# Designing a minibinder for a tetratricopeptide repeat-containing protein

The target is a tetratricopeptide repeat-containing protein from Actinomycetes.

Target sequence: MGRVHEAIALYEQVLVNAERVLGPDHPDALIFRSSLAGAYEAIGRVHEAIALYEQVLVNAERVLGPDHPNTVAARNNLAVAYHGVGRFGEAIALYERAIRDRERIFGAEHPSVLNSRSNLAGA

Starting binder: SSSFFSGKDIISILIEMLEEEQKKLEEVAKEIAKSDDDEDKKLKEKFKKALKRTAKLVEMFFSIAEELE

In silico complex, binder last:
Amino acid sequence: MGRVHEAIALYEQVLVNAERVLGPDHPDALIFRSSLAGAYEAIGRVHEAIALYEQVLVNAERVLGPDHPNTVAARNNLAVAYHGVGRFGEAIALYERAIRDRERIFGAEHPSVLNSRSNLAGA
Amino acid sequence: SSSFFSGKDIISILIEMLEEEQKKLEEVAKEIAKSDDDEDKKLKEKFKKALKRTAKLVEMFFSIAEELE
């Protein structure tokens, strides 16, 4: 019990230092913020996880672009979190955005675009 | 799979490693605050490497903690 809270407190301290040293928009700082969001989600603090994932996604799209692995991961994590709390429209919007970005870059026939459409259709 | 450790022993070890990495990150951050521009690049690379190790420890911690639940 307390070991999980102890670990999260250490993560929060690390994030403060990372953002101070590298800046809140630095790719390595965004990776760590995403890790903290995953930790919150793992212990059931889903609203806090969603808030962090939202921040990561906005920053990653602006700084790294829509196709950067961290941006793709953040979008998927946020979509899953929205789906888990019943915010289905918001989850679908994220999947639709991912499909548009993939089509723009890779073309409509690329396997990753076809796979994304299959996942959206299943939603 | 072939490794043998107590789950609670592993969790304690991971916490100690995380504490040690956090201390290293804070010390390097303080050095960066005192440094000039030439030293900043080397110190920031050291900081980034420690941050990546810390992220891996975070992943390991929650992966193992979930299995013990």
């Amino acid at each position: 019990m307390g070991r999980v809270h102890e670990a999260i407190a250490l993560y929060e301290q690390v994030l403060v230092n990372a953002e101070r040293v590298l800046g809140p928009d630095h790719p390595d700082a965004l990776i760590f913020r995403s890790s903290l969001a995953g930790a919150y989600e793992a212990i059931g603090r889903v609203h806090e996880a969603i808030a962090l994932y939202e921040q990561v996604l906005v920053n990653a799209e602006r700084v790294l672009g829509p196709d950067h692995p961290n941006t793709v991961a953040a979008r998927n994590n946020l979509a899953v979190a929205y789906h888990g709390v019943g915010r289905f429209g918001e989850a679908i919007a994220l999947y639709e955005r991912a499909i548009r970005d993939r089509e723009r870059i890779f073309g409509a026939e690329h396997p990753s675009v076809l796979n994304s459409r299959s996942n959206l259709a299943g939603a | 799979s072939s490794s043998f450790f107590s789950g609670k022993d592993i969790i304690s070890i991971l916490i100690e490693m995380l504490e040690e990495e956090q201390k290293k990150l804070e010390e390097v951050a303080k050095e960066i605050a005192k440094s000039d521009d030439d030293e900043d690049k080397k110190l920031k690379e050291k900081f980034k490497k420690a941050l990546k190790r810390t992220a891996k420890l975070v992943e390991m911690f929650f992966s193992i903690a979930e299995e013990l639940e």

All structures and binding effects here are predictions drawn from modelled interfaces, not measurements.

## Round 1

Binder Ala29 grazes target Asn17, Arg20 and Val21, while binder Phe61 rests on target Arg3, Val4 and Ala7. Does the A29F, F61I variant hold on more tightly?

Result: Seemingly not; its predicted grip loosens sharply, and no reliable pose emerges. Crowding at 29 or lost aromatic packing at 61 could be responsible. The starting design remains the parent, the base for further substitutions.

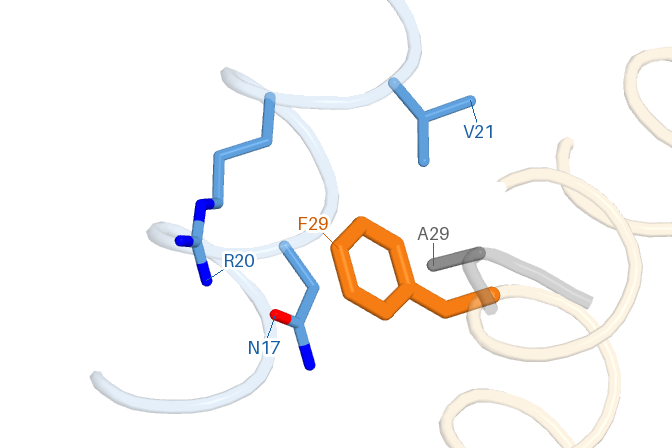
A29F, with the old side chain gray, the new one orange, and target Asn17, Arg20 and Val21 blue. These views use one predicted model apiece and draw its polar contacts as dashes; the text goes by what most predictions agree on, which may be fewer bonds.

## Round 2

Binder Phe47 covers target Asn17, Ala18, Val21 and Leu22. Is F47W, together with F61H, favourable for binding?

Result: Strongly unfavourable in the prediction, with no dependable placement. Tryptophan may be too bulky, or histidine too polar, for these largely hydrophobic patches. The parent stays.

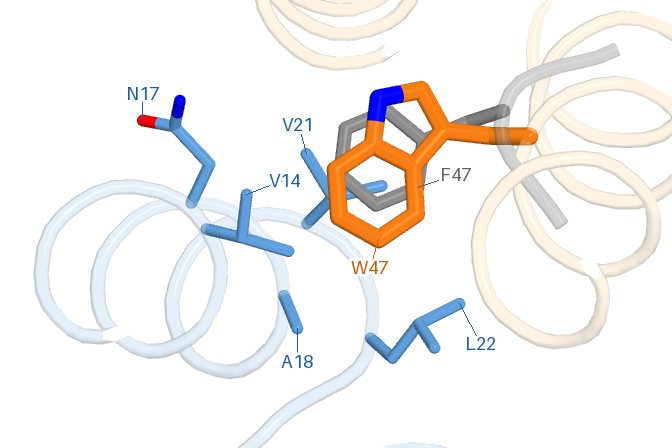
F47W beside target Asn17, Ala18, Val21 and Leu22.

## Round 3

Binder Phe62 lies against target Val4, Ile8, Tyr11 and Ala39. What do F61P and F62A do to the interaction?

Result: They greatly loosen the modelled interaction, leaving the pose uncertain. Both aromatic rings disappear, and proline may also distort the second helix. Neither is kept.

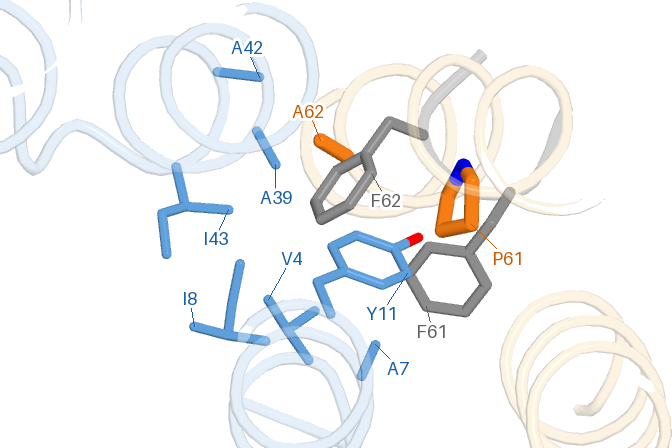
F61P and F62A near target Val4, Ala7, Ile8, Tyr11 and Ala39.

## Round 4

Binder Ile15 meets target Arg3 and Ala7. Binder Glu19 and Gln22 share target Leu10, the glutamine also hydrogen-bonding to target Gln13, and binder Lys52 skims target Asp28. Would I15N, E19P, Q22M and K52R change binding?

Result: Yes, predicted binding is far weaker, without a convincing pose. Proline within the first helix is one suspect, lost side-chain contacts another. The parent stands.

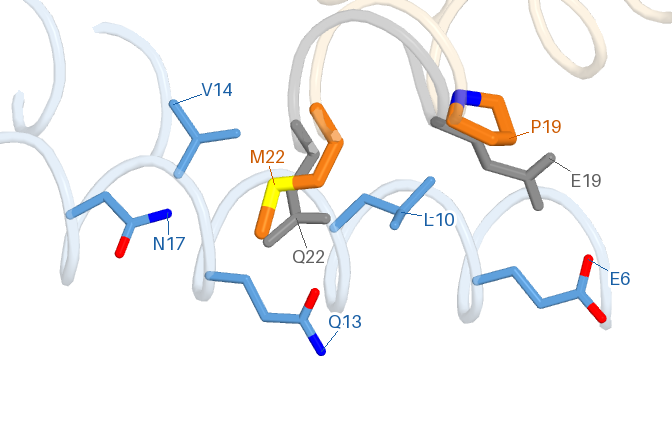
E19P and Q22M near target Glu6, Leu10 and Gln13.

## Round 5

Binder Leu51 and Ala55 both touch target Phe32, and binder Lys44 brushes target Val21. Does the K44R, L51M, A55I, F61S variant grip more tightly?

Result: Seemingly not; its computed grip is much looser and its placement unclear, so it is dropped. Losing binder Phe61 again may matter, though that change is not isolated.

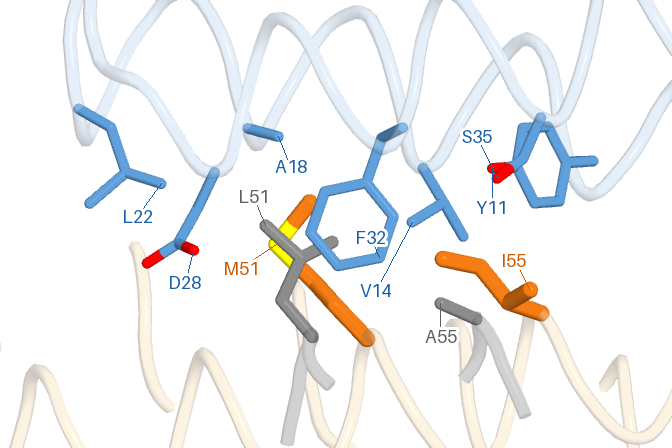
L51M and A55I near target Ala18, Asp28 and Phe32.

## Round 6

Binder Thr54 contacts target Val14 and Phe32; binder Val58 contacts target Tyr11 and Phe32. Are A29K, T54V, V58L and F61W favourable together?

Result: Markedly unfavourable in the model, with no trustworthy pose. Even another aromatic residue may fit poorly at 61, although the accompanying substitutions could be responsible. The parent is unchanged.

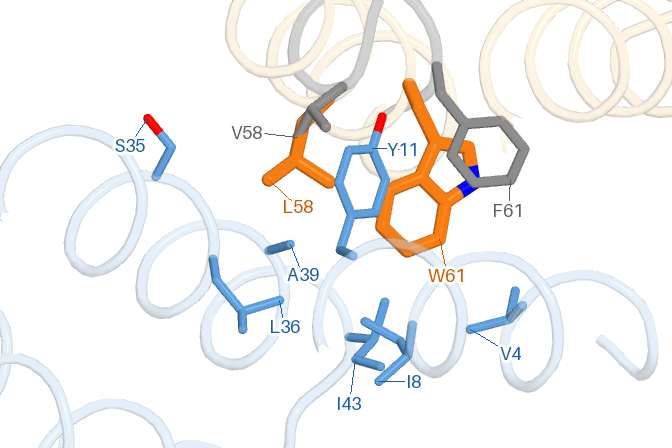
F61W and V58L near target Val4, Ile8 and Tyr11.

## Round 7

Binder Ile11 touches target Arg3, binder Lys48 touches target Leu22, and binder Asp38 has no steady partner. What do I11M, D38K, K48R and V58L do to the interaction?

Result: They tighten the predicted interaction, and this variant becomes the parent. Binder Arg48 keeps its contact and adds a salt bridge to target Asp28, plausibly helping because arginine pairs well with carboxylates. Binder Leu58 retains valine's partners. Target Arg3 only grazes binder Met11 but gains a hydrogen bond with binder Ser12. No substitution can be credited alone.

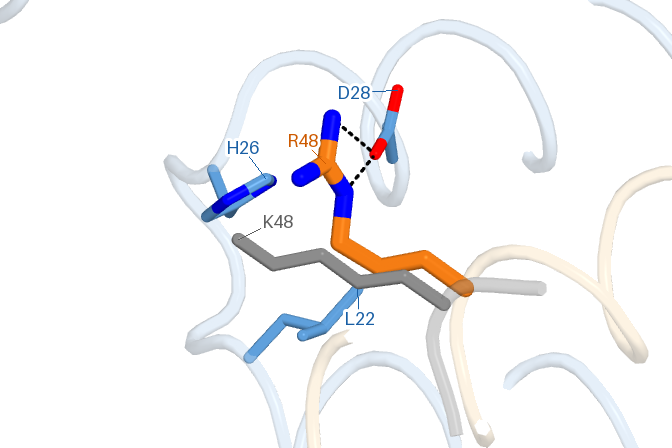
K48R beside target Leu22, His26 and Asp28.

## Round 8

Binder Ile15 and Phe61 share target Ala7, while binder Phe47 and Arg48 share target Leu22. Would I15W, F47M, R48W and F61Q alter binding?

Result: Yes, binding is expected to be far weaker, and no pose is reliable. Removing two phenylalanines and the salt-bridging arginine probably undermines both ends of the interface. The parent stays.

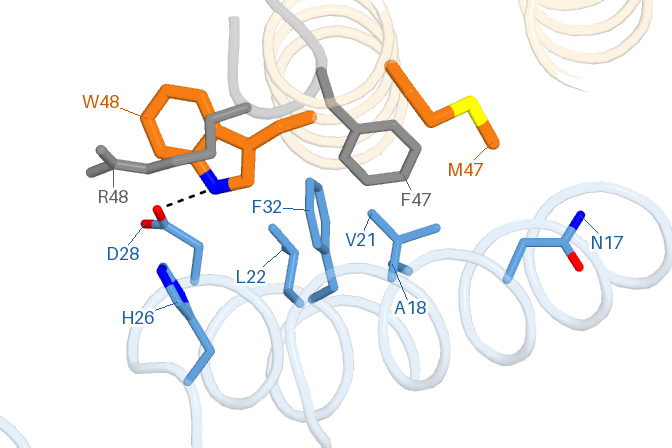
F47M and R48W near target Val21, Leu22 and Asp28.

## Round 9

Binder Glu21 has no steady contact, binder Glu26 and Glu59 skim target Asn17 and Ser35 respectively, and binder Ala55 meets target Phe32. Does the E21S, E26D, A55K, E59D variant hold on more tightly?

Result: Seemingly not; its predicted grip stays similar. Binder Lys55 additionally reaches target Ile31, and binder Asp59 hydrogen-bonds to target Tyr11. New contacts need not bring a net gain, and the parent is retained.

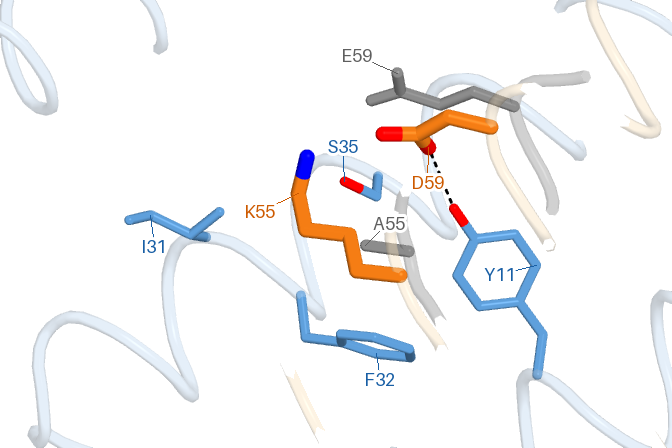
A55K and E59D with target Tyr11, Ile31, Phe32 and Ser35.

## Round 10

Binder Ile15, Glu19 and Glu26 run along the target helix bearing Ala7, Leu10 and Asn17. Are I15L, E19M, E26V and F61G favourable?

Result: Heavily unfavourable by prediction, with the pose unresolved, so none is carried forward. Glycine removes the ring at 61 and tends to destabilise helices, which may mask any benefit from the others.

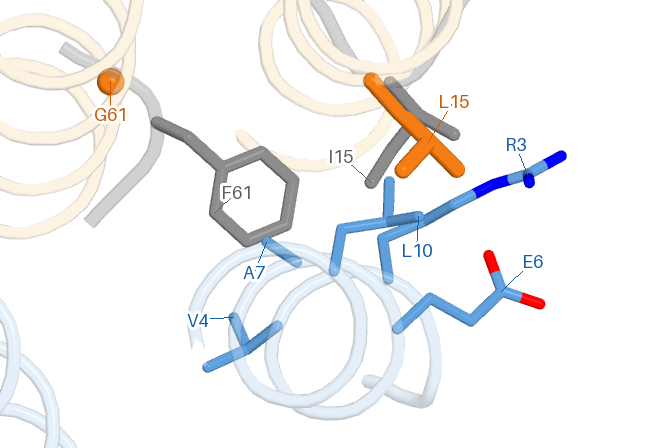
I15L and F61G near target Arg3, Val4 and Ala7.

## Round 11

Binder Glu19 and Gln22 lean on target Leu10, binder Arg48 pairs with target Asp28, and binder Phe62 nestles around target Ile8 and Ala39. What do E19H, Q22A, R48E and F62A do?

Result: They loosen the modelled interaction, and the pose shifts. Binder His19 and Ala22 form hydrogen bonds with target Arg3 and Tyr11 respectively. However, binder Glu48 faces the like-charged target Asp28, and binder Ala62 makes only glancing contacts. Repulsion and lost packing probably outweigh the gains. The parent stands.

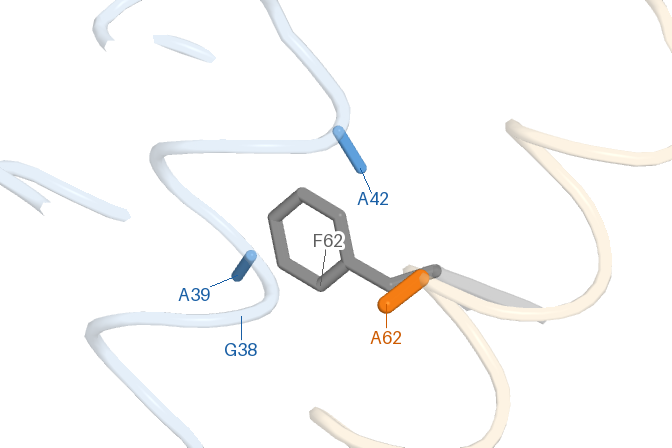
F62A with target Gly38, Ala39 and Ala42, the old binder laid onto the new pose.

## Round 12

Binder Glu19 rests on target Leu10, and binder Lys44 just reaches target Val21. Would E19F and K44E change binding?

Result: Yes, computed binding is weaker. Binder Phe19 still meets target Leu10, and binder Glu44 touches target Leu22. These contacts do not explain the decline. Both are discarded.

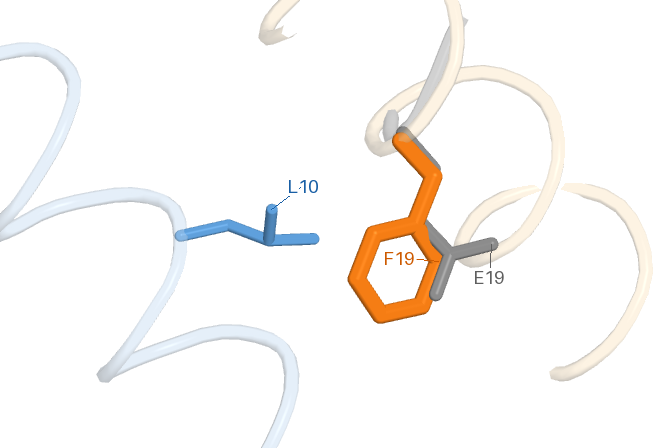
E19F beside target Leu10.

## Round 13

Binder Leu51 sits against target Ala18 and Phe32. Does the L51T variant hold on more tightly?

Result: Seemingly not; its predicted grip loosens greatly. Binder Thr51 keeps target Phe32 but loses Ala18, and binder Arg48 slips off target Leu22. This lone substitution suggests that threonine is too short and polar for this hydrophobic spot. Leucine stays.

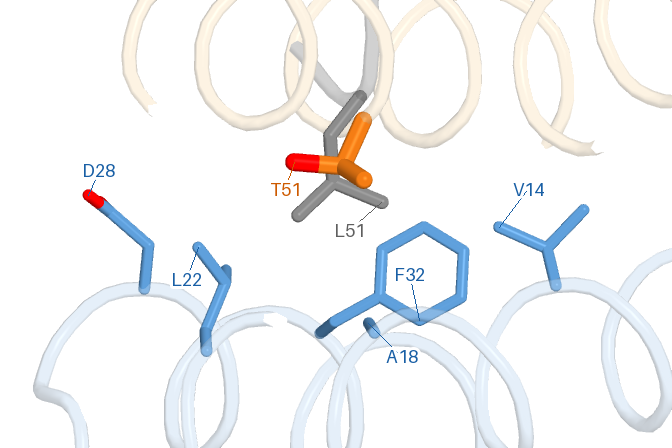
L51T among target Ala18, Leu22, Asp28 and Phe32.

## Round 14

Binder Gln22, Leu25 and Thr54 surround target Val14, and binder Phe47 covers target Ala18. Are Q22W, L25I, F47L and T54R favourable?

Result: Very unfavourable in the prediction, with no credible pose. Tryptophan and arginine may overcrowd the centre, while leucine covers less surface than phenylalanine. The parent remains.

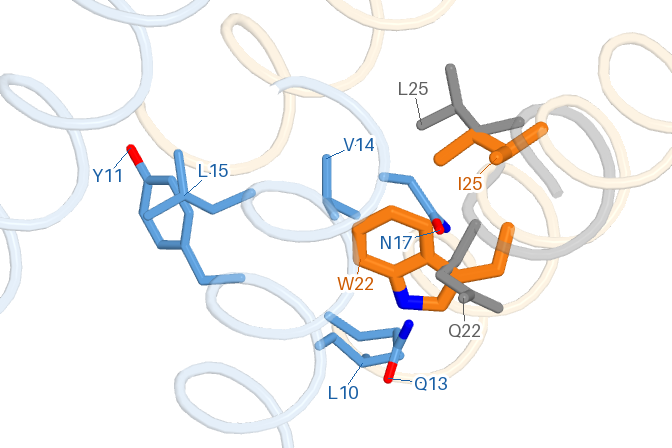
Q22W and L25I near target Leu10, Gln13 and Val14, the variant laid onto the parent's pose.

## Round 15

Binder Ala65 only brushes target Val4. What does A65Y do to the interaction?

Result: It tightens the predicted interaction and joins the parent. Binder Tyr65 lies against target Val4 and Ile43, apparently covering hydrophobic surface beyond alanine's reach. Elsewhere, binder Glu26 gains a hydrogen bond to target Asn17.

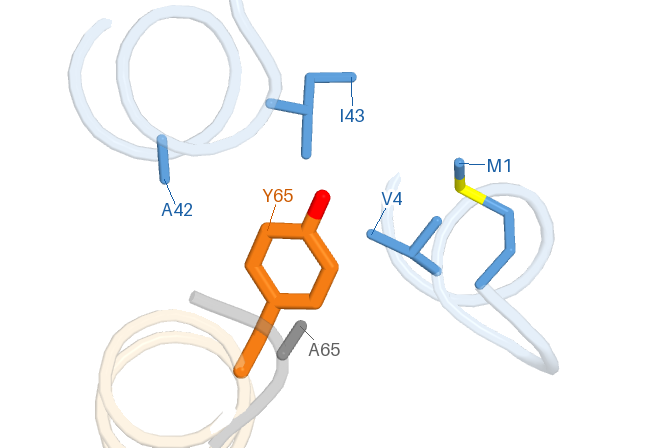
A65Y with target Met1, Val4, Ala42 and Ile43.

## Round 16

Binder Ile15 touches target Arg3, Glu6 and Ala7, and binder Ala55 touches target Phe32. Would I15L and A55R change binding?

Result: Yes, modelled binding is stronger, and both are kept. Binder Leu15 retains the same partners, while binder Arg55 spans target Ile31, Phe32 and Ser35. Binder Glu59 gains a hydrogen bond to that serine, and some packing rearranges elsewhere. Arginine's reach may help, but leucine's contribution cannot be separated.

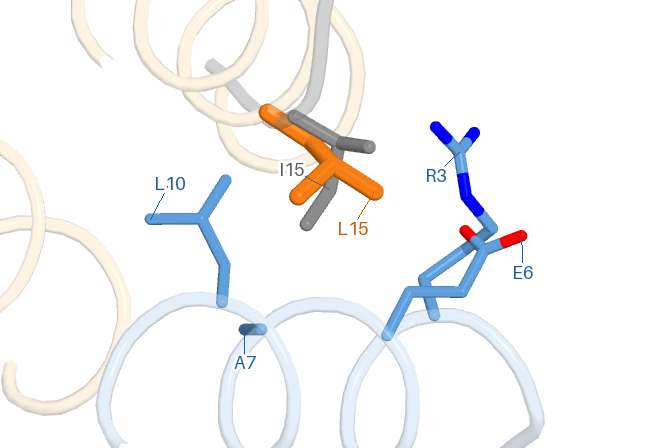
I15L beside target Arg3, Glu6, Ala7 and Leu10.

## What this target wants

The best design comes from round 16 and carries I11M, I15L, D38K, K48R, A55R, V58L and A65Y. It is predicted to bind far better than the start, with a confidently modelled interface.

Final binder: SSSFFSGKDIMSILLEMLEEEQKKLEEVAKEIAKSDDKEDKKLKEKFRKALKRTRKLLEMFFSIYEELE

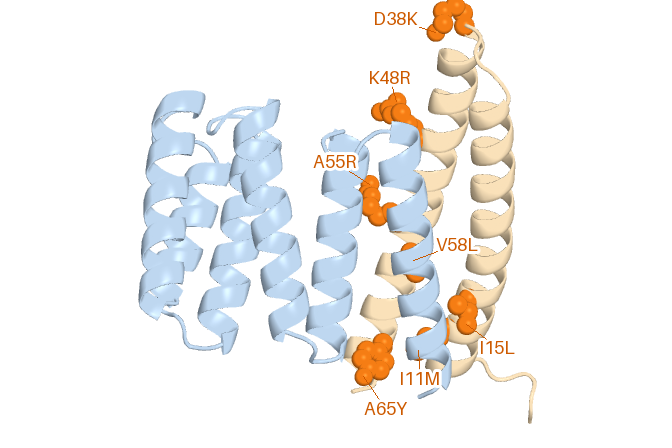
The final complex, with the target pale blue, the binder pale orange and the changed side chains as orange spheres.

The predictions favour a hydrophobic stripe along the binder's second helix. Binder Phe47 and Leu51 cover the region around target Ala18, and binder Leu58 meets target Tyr11 and Phe32. Aromatic residues at 61, 62 and 65 cover the patch formed by target Val4, Ala7, Ile8 and Ile43. The evidence is cleanest at 51 and 65, each changed alone. Every variant lacking Phe61 fares far worse, though always with other substitutions present.

On the binder's first helix, the favoured design has leucines at 15, 18 and 25, with Gln22 hydrogen-bonding to target Gln13. Long polar side chains appear to suit the edges: binder Arg48 pairs with target Asp28, and binder Arg55 and Glu59 reach target Ser35.

The predictions argue against a small polar residue at 51 and, less directly, against replacing the interface phenylalanines, putting proline or glycine within the helices, crowding target Val14, or placing negative charge beside target Asp28.